The target is a UPF0033 domain-containing protein from a Clostridia bacterium. The site is a mostly acidic patch of loops and strands.

Target sequence: MREIDVCGMSCPEPVIRTQQELKNITPGEKLRVLVDSDTARENITRLVTSKNLKMEVTKKEDYYALEIEA

Starting antibody Fv: VH: EVKLVESEGGLVQPGSSMKFSCTASGFTIGRKFMAWVRQVPGKGLEWVANIVGLSGRIDYLDSLKSRFIISRDNAKNILYLQMSSLKSEDTATYYCARFNRLSQKIYWGQGTTLTVSS VL: DIVMTQSQKFMSTSVGDRVSVTCKASQNVGNLLAWYQQKPGQSPKALIYSASSRQSGVPDRFTGSGSGTDFTLTINNVQSEDLAYFCQQIFDPPLTFGGGTKLEIK

The two are predicted to dock like this:
């Protein structure tokens, strides 16, 4: 599973990095994105929804783990 | 229990170098938002530098980035601040900190005092 | 770096008063603004996050307001302690602080 950590970044960087990584994974493959803000989680959710991809959110102590299936 | 303990401070002359360490316990620092924050006597707080998450993204206060280096040893669970070309305005209490960006809380160390005086 | 300005370094007040501490950001930070209280000899205590949300255990006499660049901490029923208040933007690292406002109790 490919993972990127965009914690500490401000909009629009988390969305840009996620979009870039989605281009690098094959259909059926999963991408995990670590984010540390509600704004980043919401914006990535919007991106994923616009692409009709599945996403699961897990809240950890200091961040969210977003698992996206391409 | 989250605990952060800074190394002993000191009195140094201008132009000197100093390195602080911060030992973390109760959590592992490698995926956390770790920072150094300082407070000048009788003045406000100043965010010095941070190192964040798995990527190790580093940000510095612009005025300090030529002289200060943040680093970490994830295996030993230690955060570092290397300070060079020290000036009298660097006299402060330095805190090791963990920042939880979701809850917007800072967990503070006890603080360690650097005095830069001729 | 985003500059945070607290234009009033000292404010005179009396026990029971209502005071407003202001903070201005050099650019739009949305609602990503925190307020801290510091007592002499202690580390700062978080009061407000996201501009207006109280941290757990913080009394409702502390109220945060504002968004964008202009923020206010309102303190009702000021208590008889020598306290300082700091704002911090949590929008973009480095997460800069304001210079602080110290209440002088008469």
């Amino acid at each position: 599973m490919r993972e990127i950590d965009v914690c500490g970044m401000s909009c629009p960087e988390p969305v840009i990095r996620t979009q870039q990584e989605l281009k690098n994974i094959t259909p059926g493959e999963k991408l995990r994105v670590l984010v540390d803000s509600d704004t980043a989680r919401e914006n990535i959710t919007r991106l994923v929804t616009s692409k009709n991809l599945k996403m699961e959110v897990t809240k950890k102590e200091d961040y969210y783990a977003l698992e996206i299936e391409a | 229990e989250v605990k952060l303990v800074e190394s002993e401070g000191g009195l140094v002359q201008p132009g000197s170098s100093m390195k602080f360490s911060c030992t973390a316990s109760g959590f592992t620092i490698g995926r956390k938002f770790m920072a150094w924050v300082r407070q000048v006597p009788g003045k406000g707080l100043e965010w010095v530098a941070n190192i964040v998450g798995l990527s190790g993204r580093i940000d510095y206060l612009d005025s300090l980035k030529s002289r200060f280096i943040i680093s970490r040893d994830n295996a030993k669970n230690i955060l570092y601040l290397q300070m060079s070309s020290l000036k009298s305005e660097d006299t402060a209490t330095y805190y090791c900190a963990r920042f939880n960006r979701l809850s917007q809380k800072i967990y503070w160390g006890q603080g360690t005092t650097l005095t830069v005086s001729s | 770096d985003i500059v945070m300005t607290q234009s009033q370094k000292f404010m005179s007040t009396s026990v029971g008063d209502r005071v407003s501490v202001t903070c201005k950001a050099s650019q739009n930070v949305g609602n990503l603004l925190a307020w801290y209280q510091q007592k002499p000899g202690q580390s700062p205590k978080a009061l407000i996050y996201s501009a207006s949300s109280r941290q757990s255990g913080v009394p409702d006499r502390f109220t945060g307001s504002g968004s964008g660049t202009d923020f206010t901490l309102t303190i009702n029923n000021v208590q008889s302690e020598d306290l300082a208040y700091f704002c911090q933007q949590i929008f973009d690292p480095p997460l800069t602080f304001g210079g602080g406002t110290k209440l002088e109790i008469k």

Numbering is sequential along each chain, not by an antibody scheme. All structures and binding effects here were computed, and none has been tested experimentally.

At the start, heavy-chain CDR-H3 faced target Asp36, Ser37 and the stretch from Glu61 to Tyr64. CDR-H1 and CDR-H2 covered target Glu3, Asp5 and Cys7 to Met9, while light-chain CDR-L3 hydrogen-bonded to target Ser10. Each round began from the best design so far.

In round 1, once heavy-chain Leu102 to Glu was made, the predicted interaction was severely undermined. This CDR-H3 leucine had rested against target Asp36, Ser37, Asp62, Tyr63 and Tyr64, and the variant could not be placed reliably. A carboxylate was probably unwelcome beside two aspartates and costly to bury. Leucine stayed.

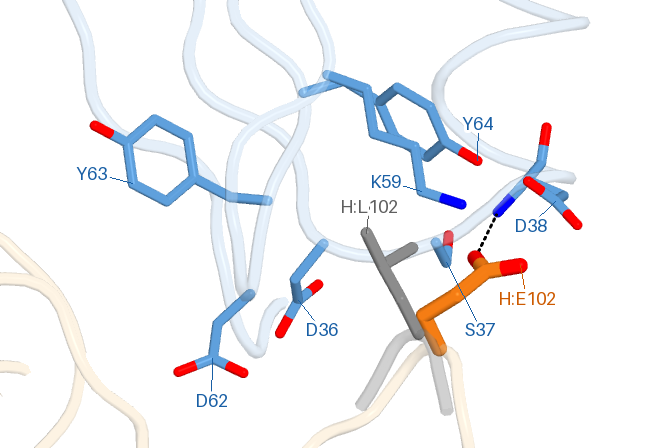
Heavy-chain Leu102 to Glu near target Asp36, Asp62 and Tyr64, with the old side chain gray, the new one orange and target residues blue. Each close-up shows one of several predicted models, with close polar atoms joined by dashes; only those that persist from model to model count as bonds in the text.

In round 2, following heavy-chain Phe33 to Asn, Gly53 to Ala and Leu102 to Phe, the modelled complex showed greatly impaired binding, and the set was dropped. Phe33 had lain against target Gly8, and Gly53 had grazed target Asp5. No dependable pose emerged, so lost aromatic packing cannot be separated from possible crowding at the other two positions.

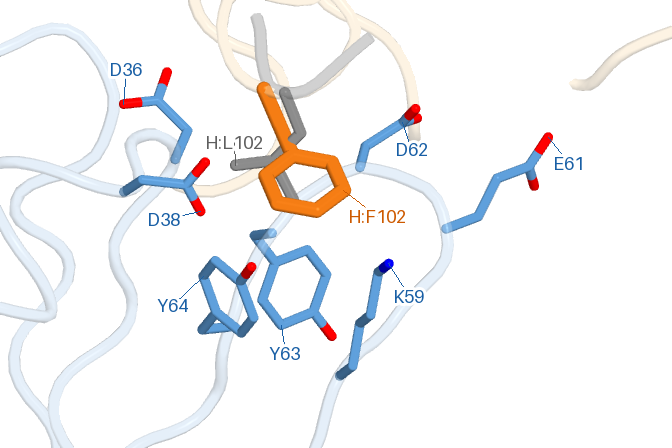
Heavy-chain Leu102 to Phe near target Asp36, Tyr63 and Tyr64.

In terms of predicted binding, round 3's heavy-chain Asn100 to Leu was a step backward. The CDR-H3 asparagine had hydrogen-bonded to the backbone of target Glu61 and leaned on Asp62, whereas leucine only brushed both. Leucine is similar in size but has no amide, which suggests that polarity mattered here. Asparagine stayed.

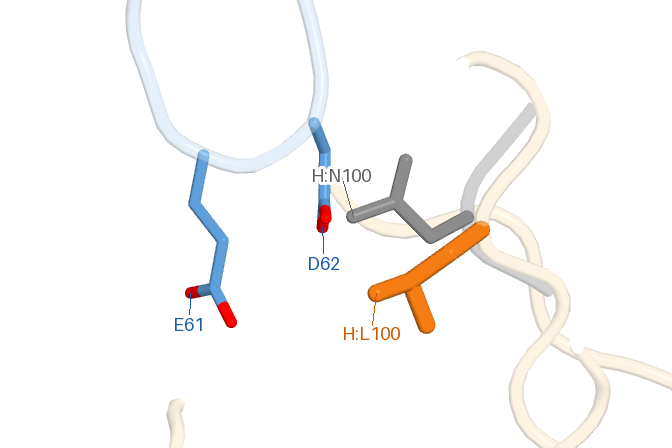
Heavy-chain Asn100 to Leu beside target Glu61 and Asp62.

Once heavy-chain Arg101 to Gly was in the sequence in round 4, expected affinity was lower. The arginine had formed a salt bridge with target Asp36 and hydrogen bonds to the Gly8 and Met9 backbone. Glycine merely skimmed target Asp36 and Asp62. New contacts elsewhere apparently could not replace a side chain spanning two target loops, so arginine was retained.

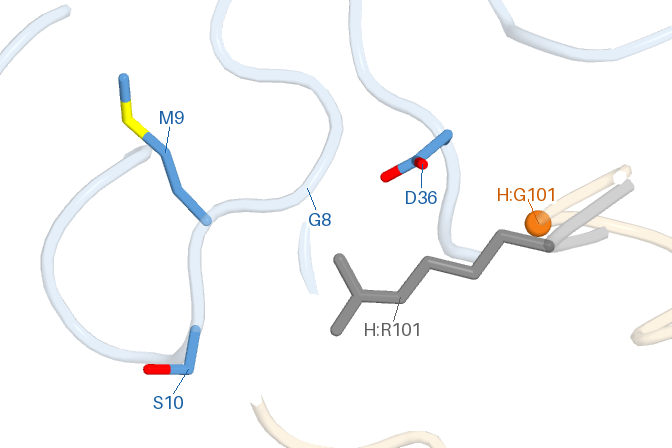
Heavy-chain Arg101 to Gly with target Gly8, Met9, Ser10 and Asp36.

What light-chain Gly30 to Leu produced in round 5 was essentially unaltered predicted binding. Neither residue at this CDR-L1 position kept in contact with the target, so the added hydrophobic surface presumably had nothing to meet. It was not carried forward.

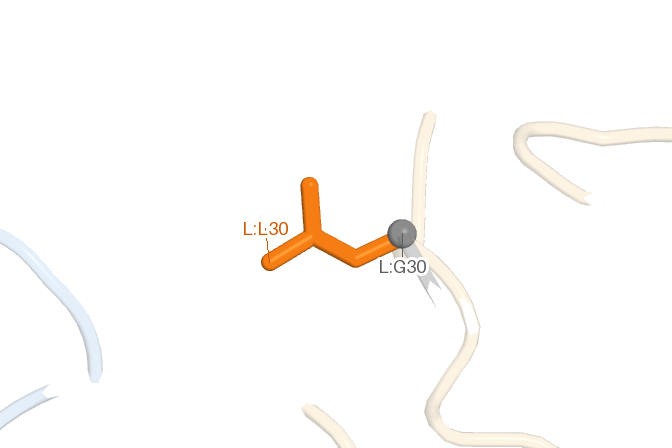
Light-chain Gly30 to Leu, with no target residue close enough to draw.

In round 6, once heavy-chain Phe99 to Ala was made, the modelled interaction was strengthened, and this became the best design so far. Both residues only grazed target Asp62, and hydrogen bonds were actually lost, from heavy-chain Arg101 to target Met9 and from light-chain Phe91 to target Ser10. The contacts do not explain the gain, though removing the ring may have let CDR-H3 settle differently.

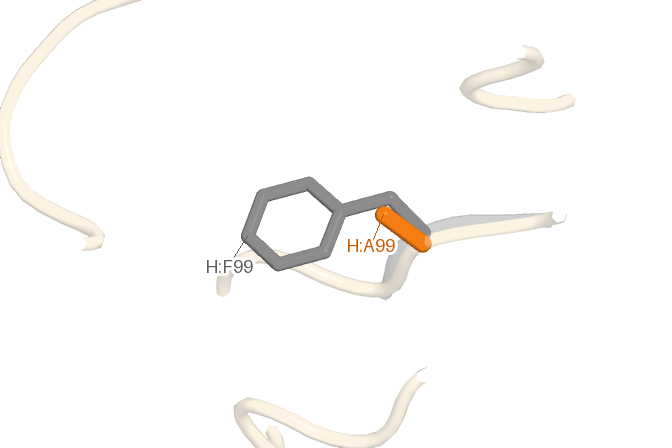
Heavy-chain Phe99 to Ala, with no target residue close enough to draw.

Following heavy-chain Leu102 to Ile in round 7, the complex showed about the same predicted binding. Isoleucine kept the contacts with target Asp36, Ser37, Tyr63 and Tyr64, though not Asp62. The spot seemed to accept either branching pattern in an aliphatic side chain of this size. Leucine remained.

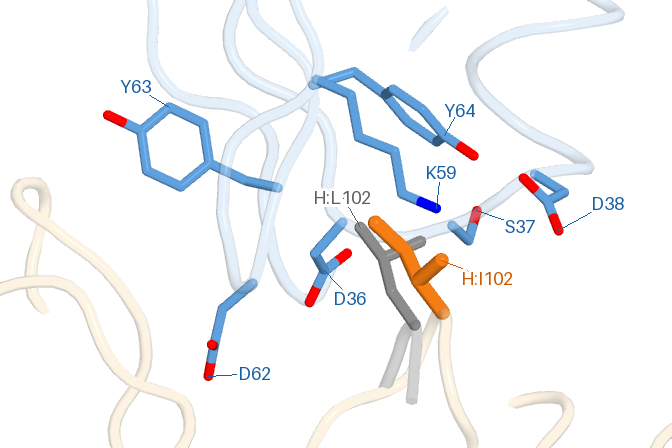
Heavy-chain Leu102 to Ile among target Asp36, Ser37, Tyr63 and Tyr64.

For computed binding, round 8's light-chain Phe91 to Leu was an improvement, and it was kept. By then the CDR-L3 phenylalanine had no stable target contact, and leucine made only a glancing one with Ser10. Heavy-chain Asn100 gained a hydrogen bond to target Asp62, so the benefit may have been indirect.

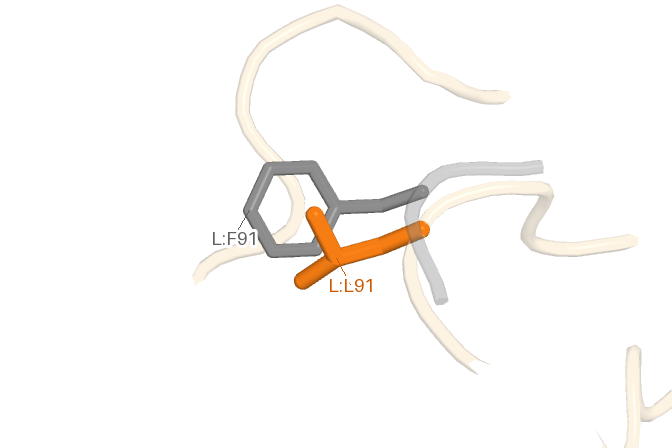
Light-chain Phe91 to Leu, with no target residue close enough to draw.

With heavy-chain Ser55 to Gly in the sequence in round 9, predicted affinity was lower, and serine stayed. Its faint contacts with target Asp5 and Met9 disappeared, as did the packing of neighboring heavy-chain Leu54 against Asp5. Glycine may have loosened CDR-H2 in this background, since such small contact changes explain little by themselves.

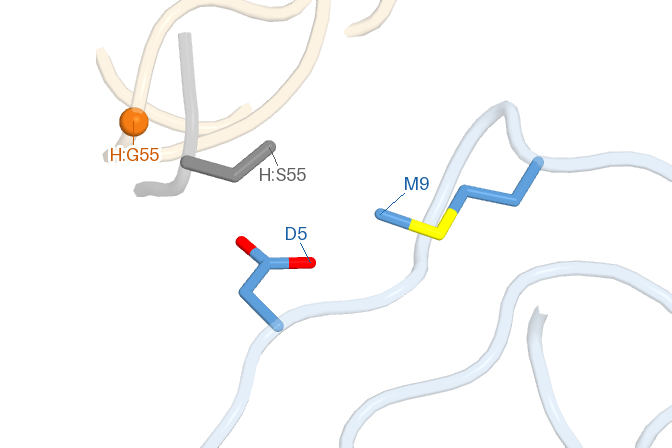
Heavy-chain Ser55 to Gly near target Asp5 and Met9.

Round 10 combined heavy-chain Ser55 to Gly, Arg57 to Ile and Leu102 to Ile, and what they produced was roughly unaltered modelled binding. Ile57 still lay against target Met9 but lacked the salt bridge that arginine had by then formed with Glu13. Ile102 kept leucine's partners, and Gly55 brushed target Asp5. Something in the combination apparently offset the glycine's cost, but none of the three was adopted.

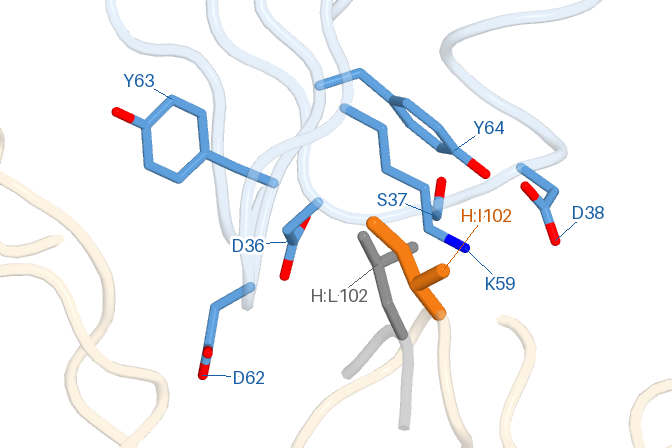
Heavy-chain Leu102 to Ile beside target Asp36, Ser37, Tyr63 and Tyr64.

In round 11, once heavy-chain Gly53 to His was made, the predicted interaction was undermined. Glycine had hardly reached target Asp5, while histidine pressed against Cys7 and Tyr63. Other contacts appeared too, but heavy-chain Arg31 lost its salt bridge to target Glu3, and heavy-chain Val52 came away from target Gly8. The ring probably shifted its neighbors, a reminder that added contact need not mean a better fit. Glycine stayed.

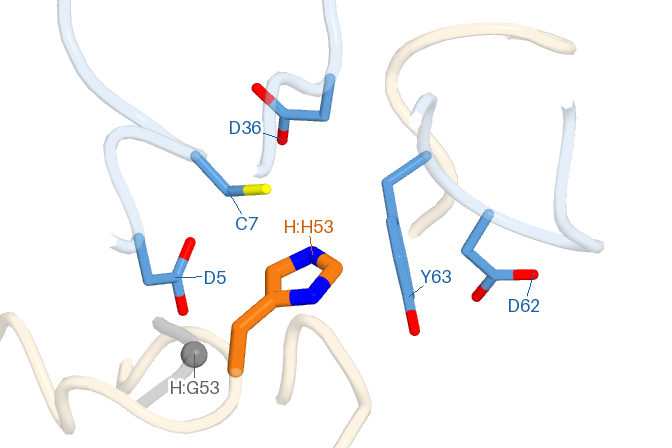
Heavy-chain Gly53 to His with target Asp5, Cys7 and Tyr63.

Following heavy-chain Arg31 to His, Leu54 to Ile and Arg98 to Pro in round 12, the complex showed sharply impaired computed binding, and the set was discarded. His31 lost the salt bridge to target Glu3, and Pro98 lost those to Glu61 and Asp62. Ile54 kept the backbone hydrogen bond to target Asp5 but not the packing. Lost charge pairing is a plausible cause, although proline could also have distorted CDR-H3.

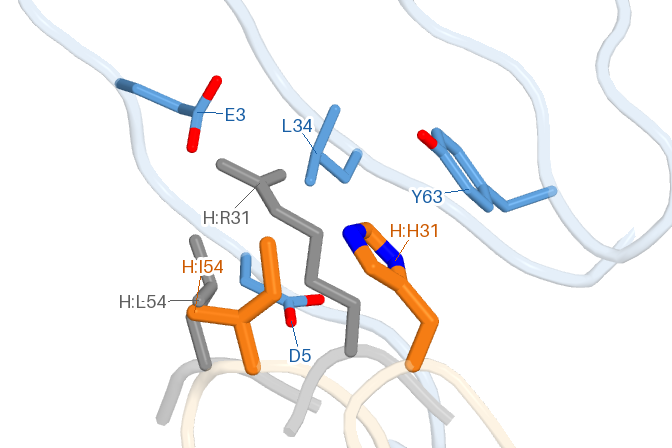
Heavy-chain Leu54 to Ile and Arg31 to His near target Glu3, Asp5 and Tyr63.

In terms of predicted binding, round 13's heavy-chain Arg57 to His with light-chain Ile90 to Phe and Asp92 to Asn was an improvement, and all three were carried forward. His57 gave up the salt bridge to target Glu13 and sat against Gly8 as well as Met9. Asn92 kept the hydrogen bond to target Ser10 and added packing there, while position 90 had no lasting target contact before or after. Removing a negative charge near an acidic site may have helped, but no substitution was tested alone.

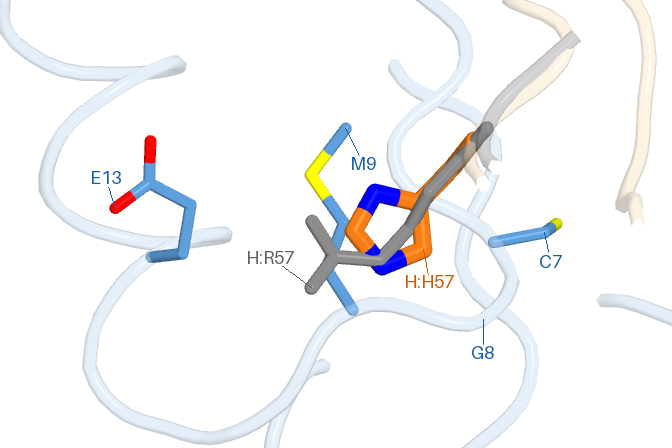
Heavy-chain Arg57 to His with target Gly8, Met9 and Glu13.

Once heavy-chain Ser55 to Asp was in the sequence in round 14, expected affinity was about unchanged. Aspartate lost the light contacts with target Asp5 and Met9, while heavy-chain Arg31 gained a salt bridge to Asp5. Losing serine's contacts was therefore unlikely to be the whole story in round 9. Serine was retained.

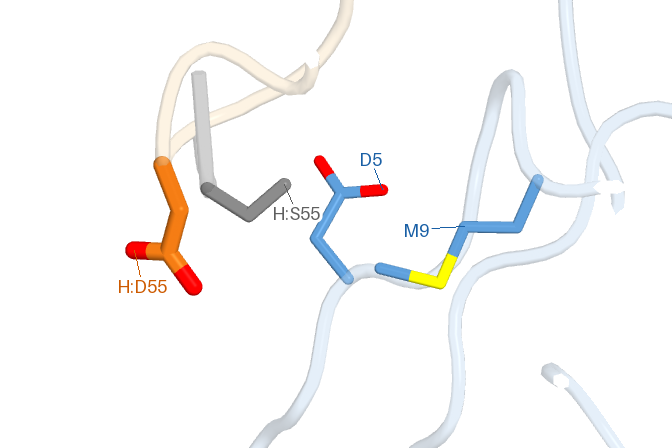
Heavy-chain Ser55 to Asp near target Asp5 and Met9.

What heavy-chain Lys32 to Ala, Val52 to Asp and His57 to Phe produced in round 15 was far weaker predicted binding, and none was kept. Lys32 had paired with target Glu61 and Asp62, while Val52 and His57 had covered target Cys7 to Met9. The variant gave no trustworthy pose. Removing a positive charge and putting a negative one at a packing position could both have contributed.

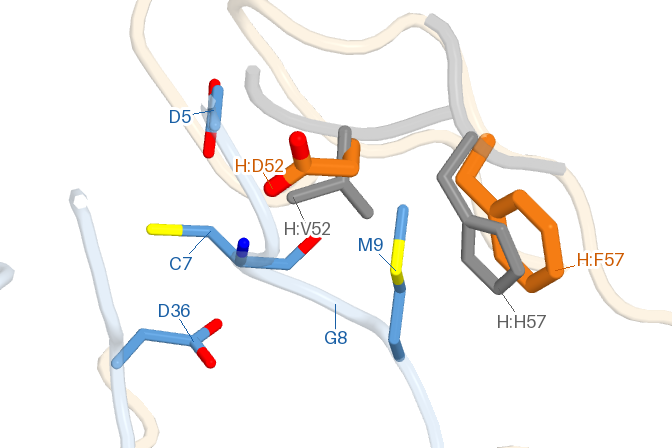
Heavy-chain Val52 to Asp and His57 to Phe near target Cys7, Gly8 and Met9.

In round 16, once heavy-chain Lys32 to His, Val52 to Thr and Asn100 to Tyr were made, the modelled interaction was badly undermined. His32 offered a hydrogen bond to target Asp62 in place of lysine's salt bridges. Tyr100 still touched Asp62 but lost the hydrogen bonds to it and Glu61, and Thr52 kept valine's contacts. The poorer match to the acidic loop is the likeliest cause, though the blame cannot be divided. The set was dropped.

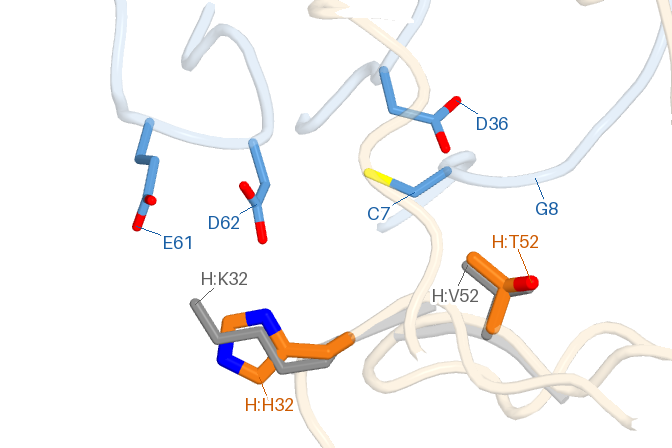
Heavy-chain Val52 to Thr and Lys32 to His with target Cys7, Gly8, Glu61 and Asp62.

For predicted binding, round 17's heavy-chain Leu54 to Gln was neither a gain nor a loss, and leucine stayed. Glutamine preserved both the backbone hydrogen bond and the packing with target Asp5. A bond made through the main chain probably leaves some freedom in the choice of side chain.

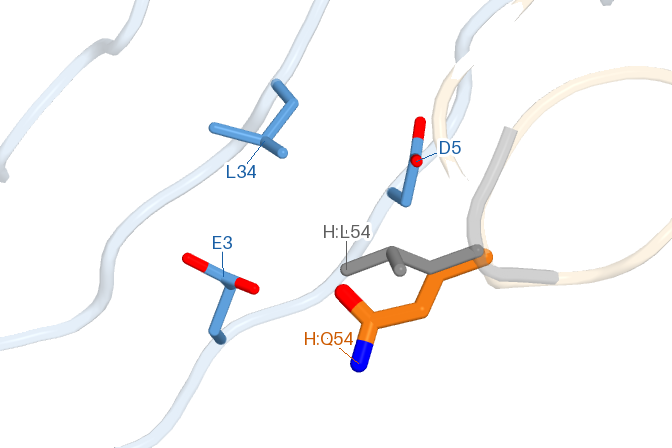
Heavy-chain Leu54 to Gln near target Glu3, Asp5 and Leu34.

With heavy-chain Asp59 to Leu in the sequence in round 18, computed affinity was essentially unchanged. The CDR-H2 aspartate had just reached target Gly8, and leucine made no persistent contact, as might be expected at the rim of an interface. Contacts gained and lost elsewhere seemed to balance, and aspartate remained.

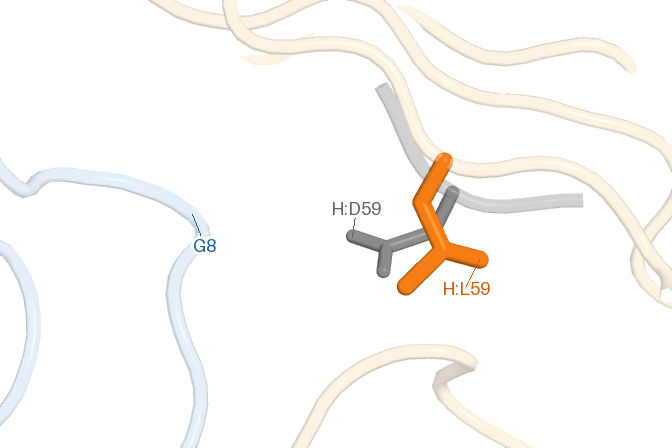
Heavy-chain Asp59 to Leu near target Gly8.

The best design overall came from round 13 and was predicted to bind far better than the start, with a confidently modelled interface. It carried heavy-chain Phe99 to Ala and Arg57 to His, plus light-chain Ile90 to Phe, Phe91 to Leu and Asp92 to Asn.

Final sequence: VH: EVKLVESEGGLVQPGSSMKFSCTASGFTIGRKFMAWVRQVPGKGLEWVANIVGLSGHIDYLDSLKSRFIISRDNAKNILYLQMSSLKSEDTATYYCARANRLSQKIYWGQGTTLTVSS VL: DIVMTQSQKFMSTSVGDRVSVTCKASQNVGNLLAWYQQKPGQSPKALIYSASSRQSGVPDRFTGSGSGTDFTLTINNVQSEDLAYFCQQFLNPPLTFGGGTKLEIK

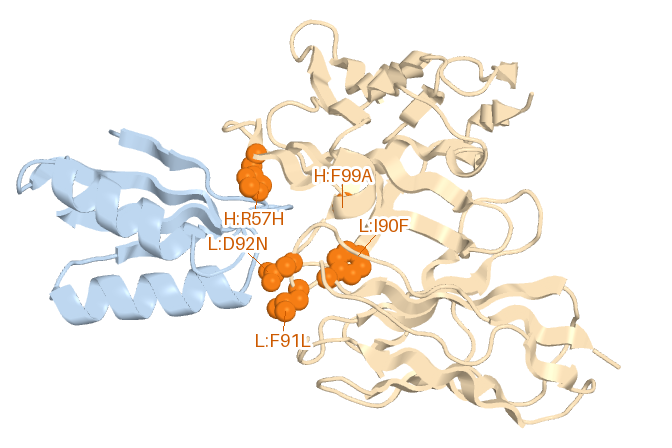
The whole final complex, with the target pale blue, the binder pale orange and side chains that differ from the start as orange spheres.

The predictions favor a binder that meets this target's acids with positive charges and hydrogen-bond donors. On the heavy chain, that means Arg31 for target Glu3, Arg101 for target Asp36, and Lys32, Arg98 and Asn100 for target Glu61 and Asp62. Of these, only Asn100 and Arg101 were tested singly. They also favor leucine or isoleucine at heavy-chain 102 against the target's tyrosines, and largely neutral cover for target Cys7 to Ser10 from heavy-chain Phe33, Val52 and His57 and light-chain Asn92 and Pro93. At heavy-chain 99 and light-chain 91, which hardly meet the target, smaller aliphatic residues are preferred over phenylalanine. They argue against an acid at heavy-chain 102, a bulky ring at heavy-chain 53, glycine as a lone substitution at heavy-chain 55, and stripping away the basic and polar groups that face the acidic loops.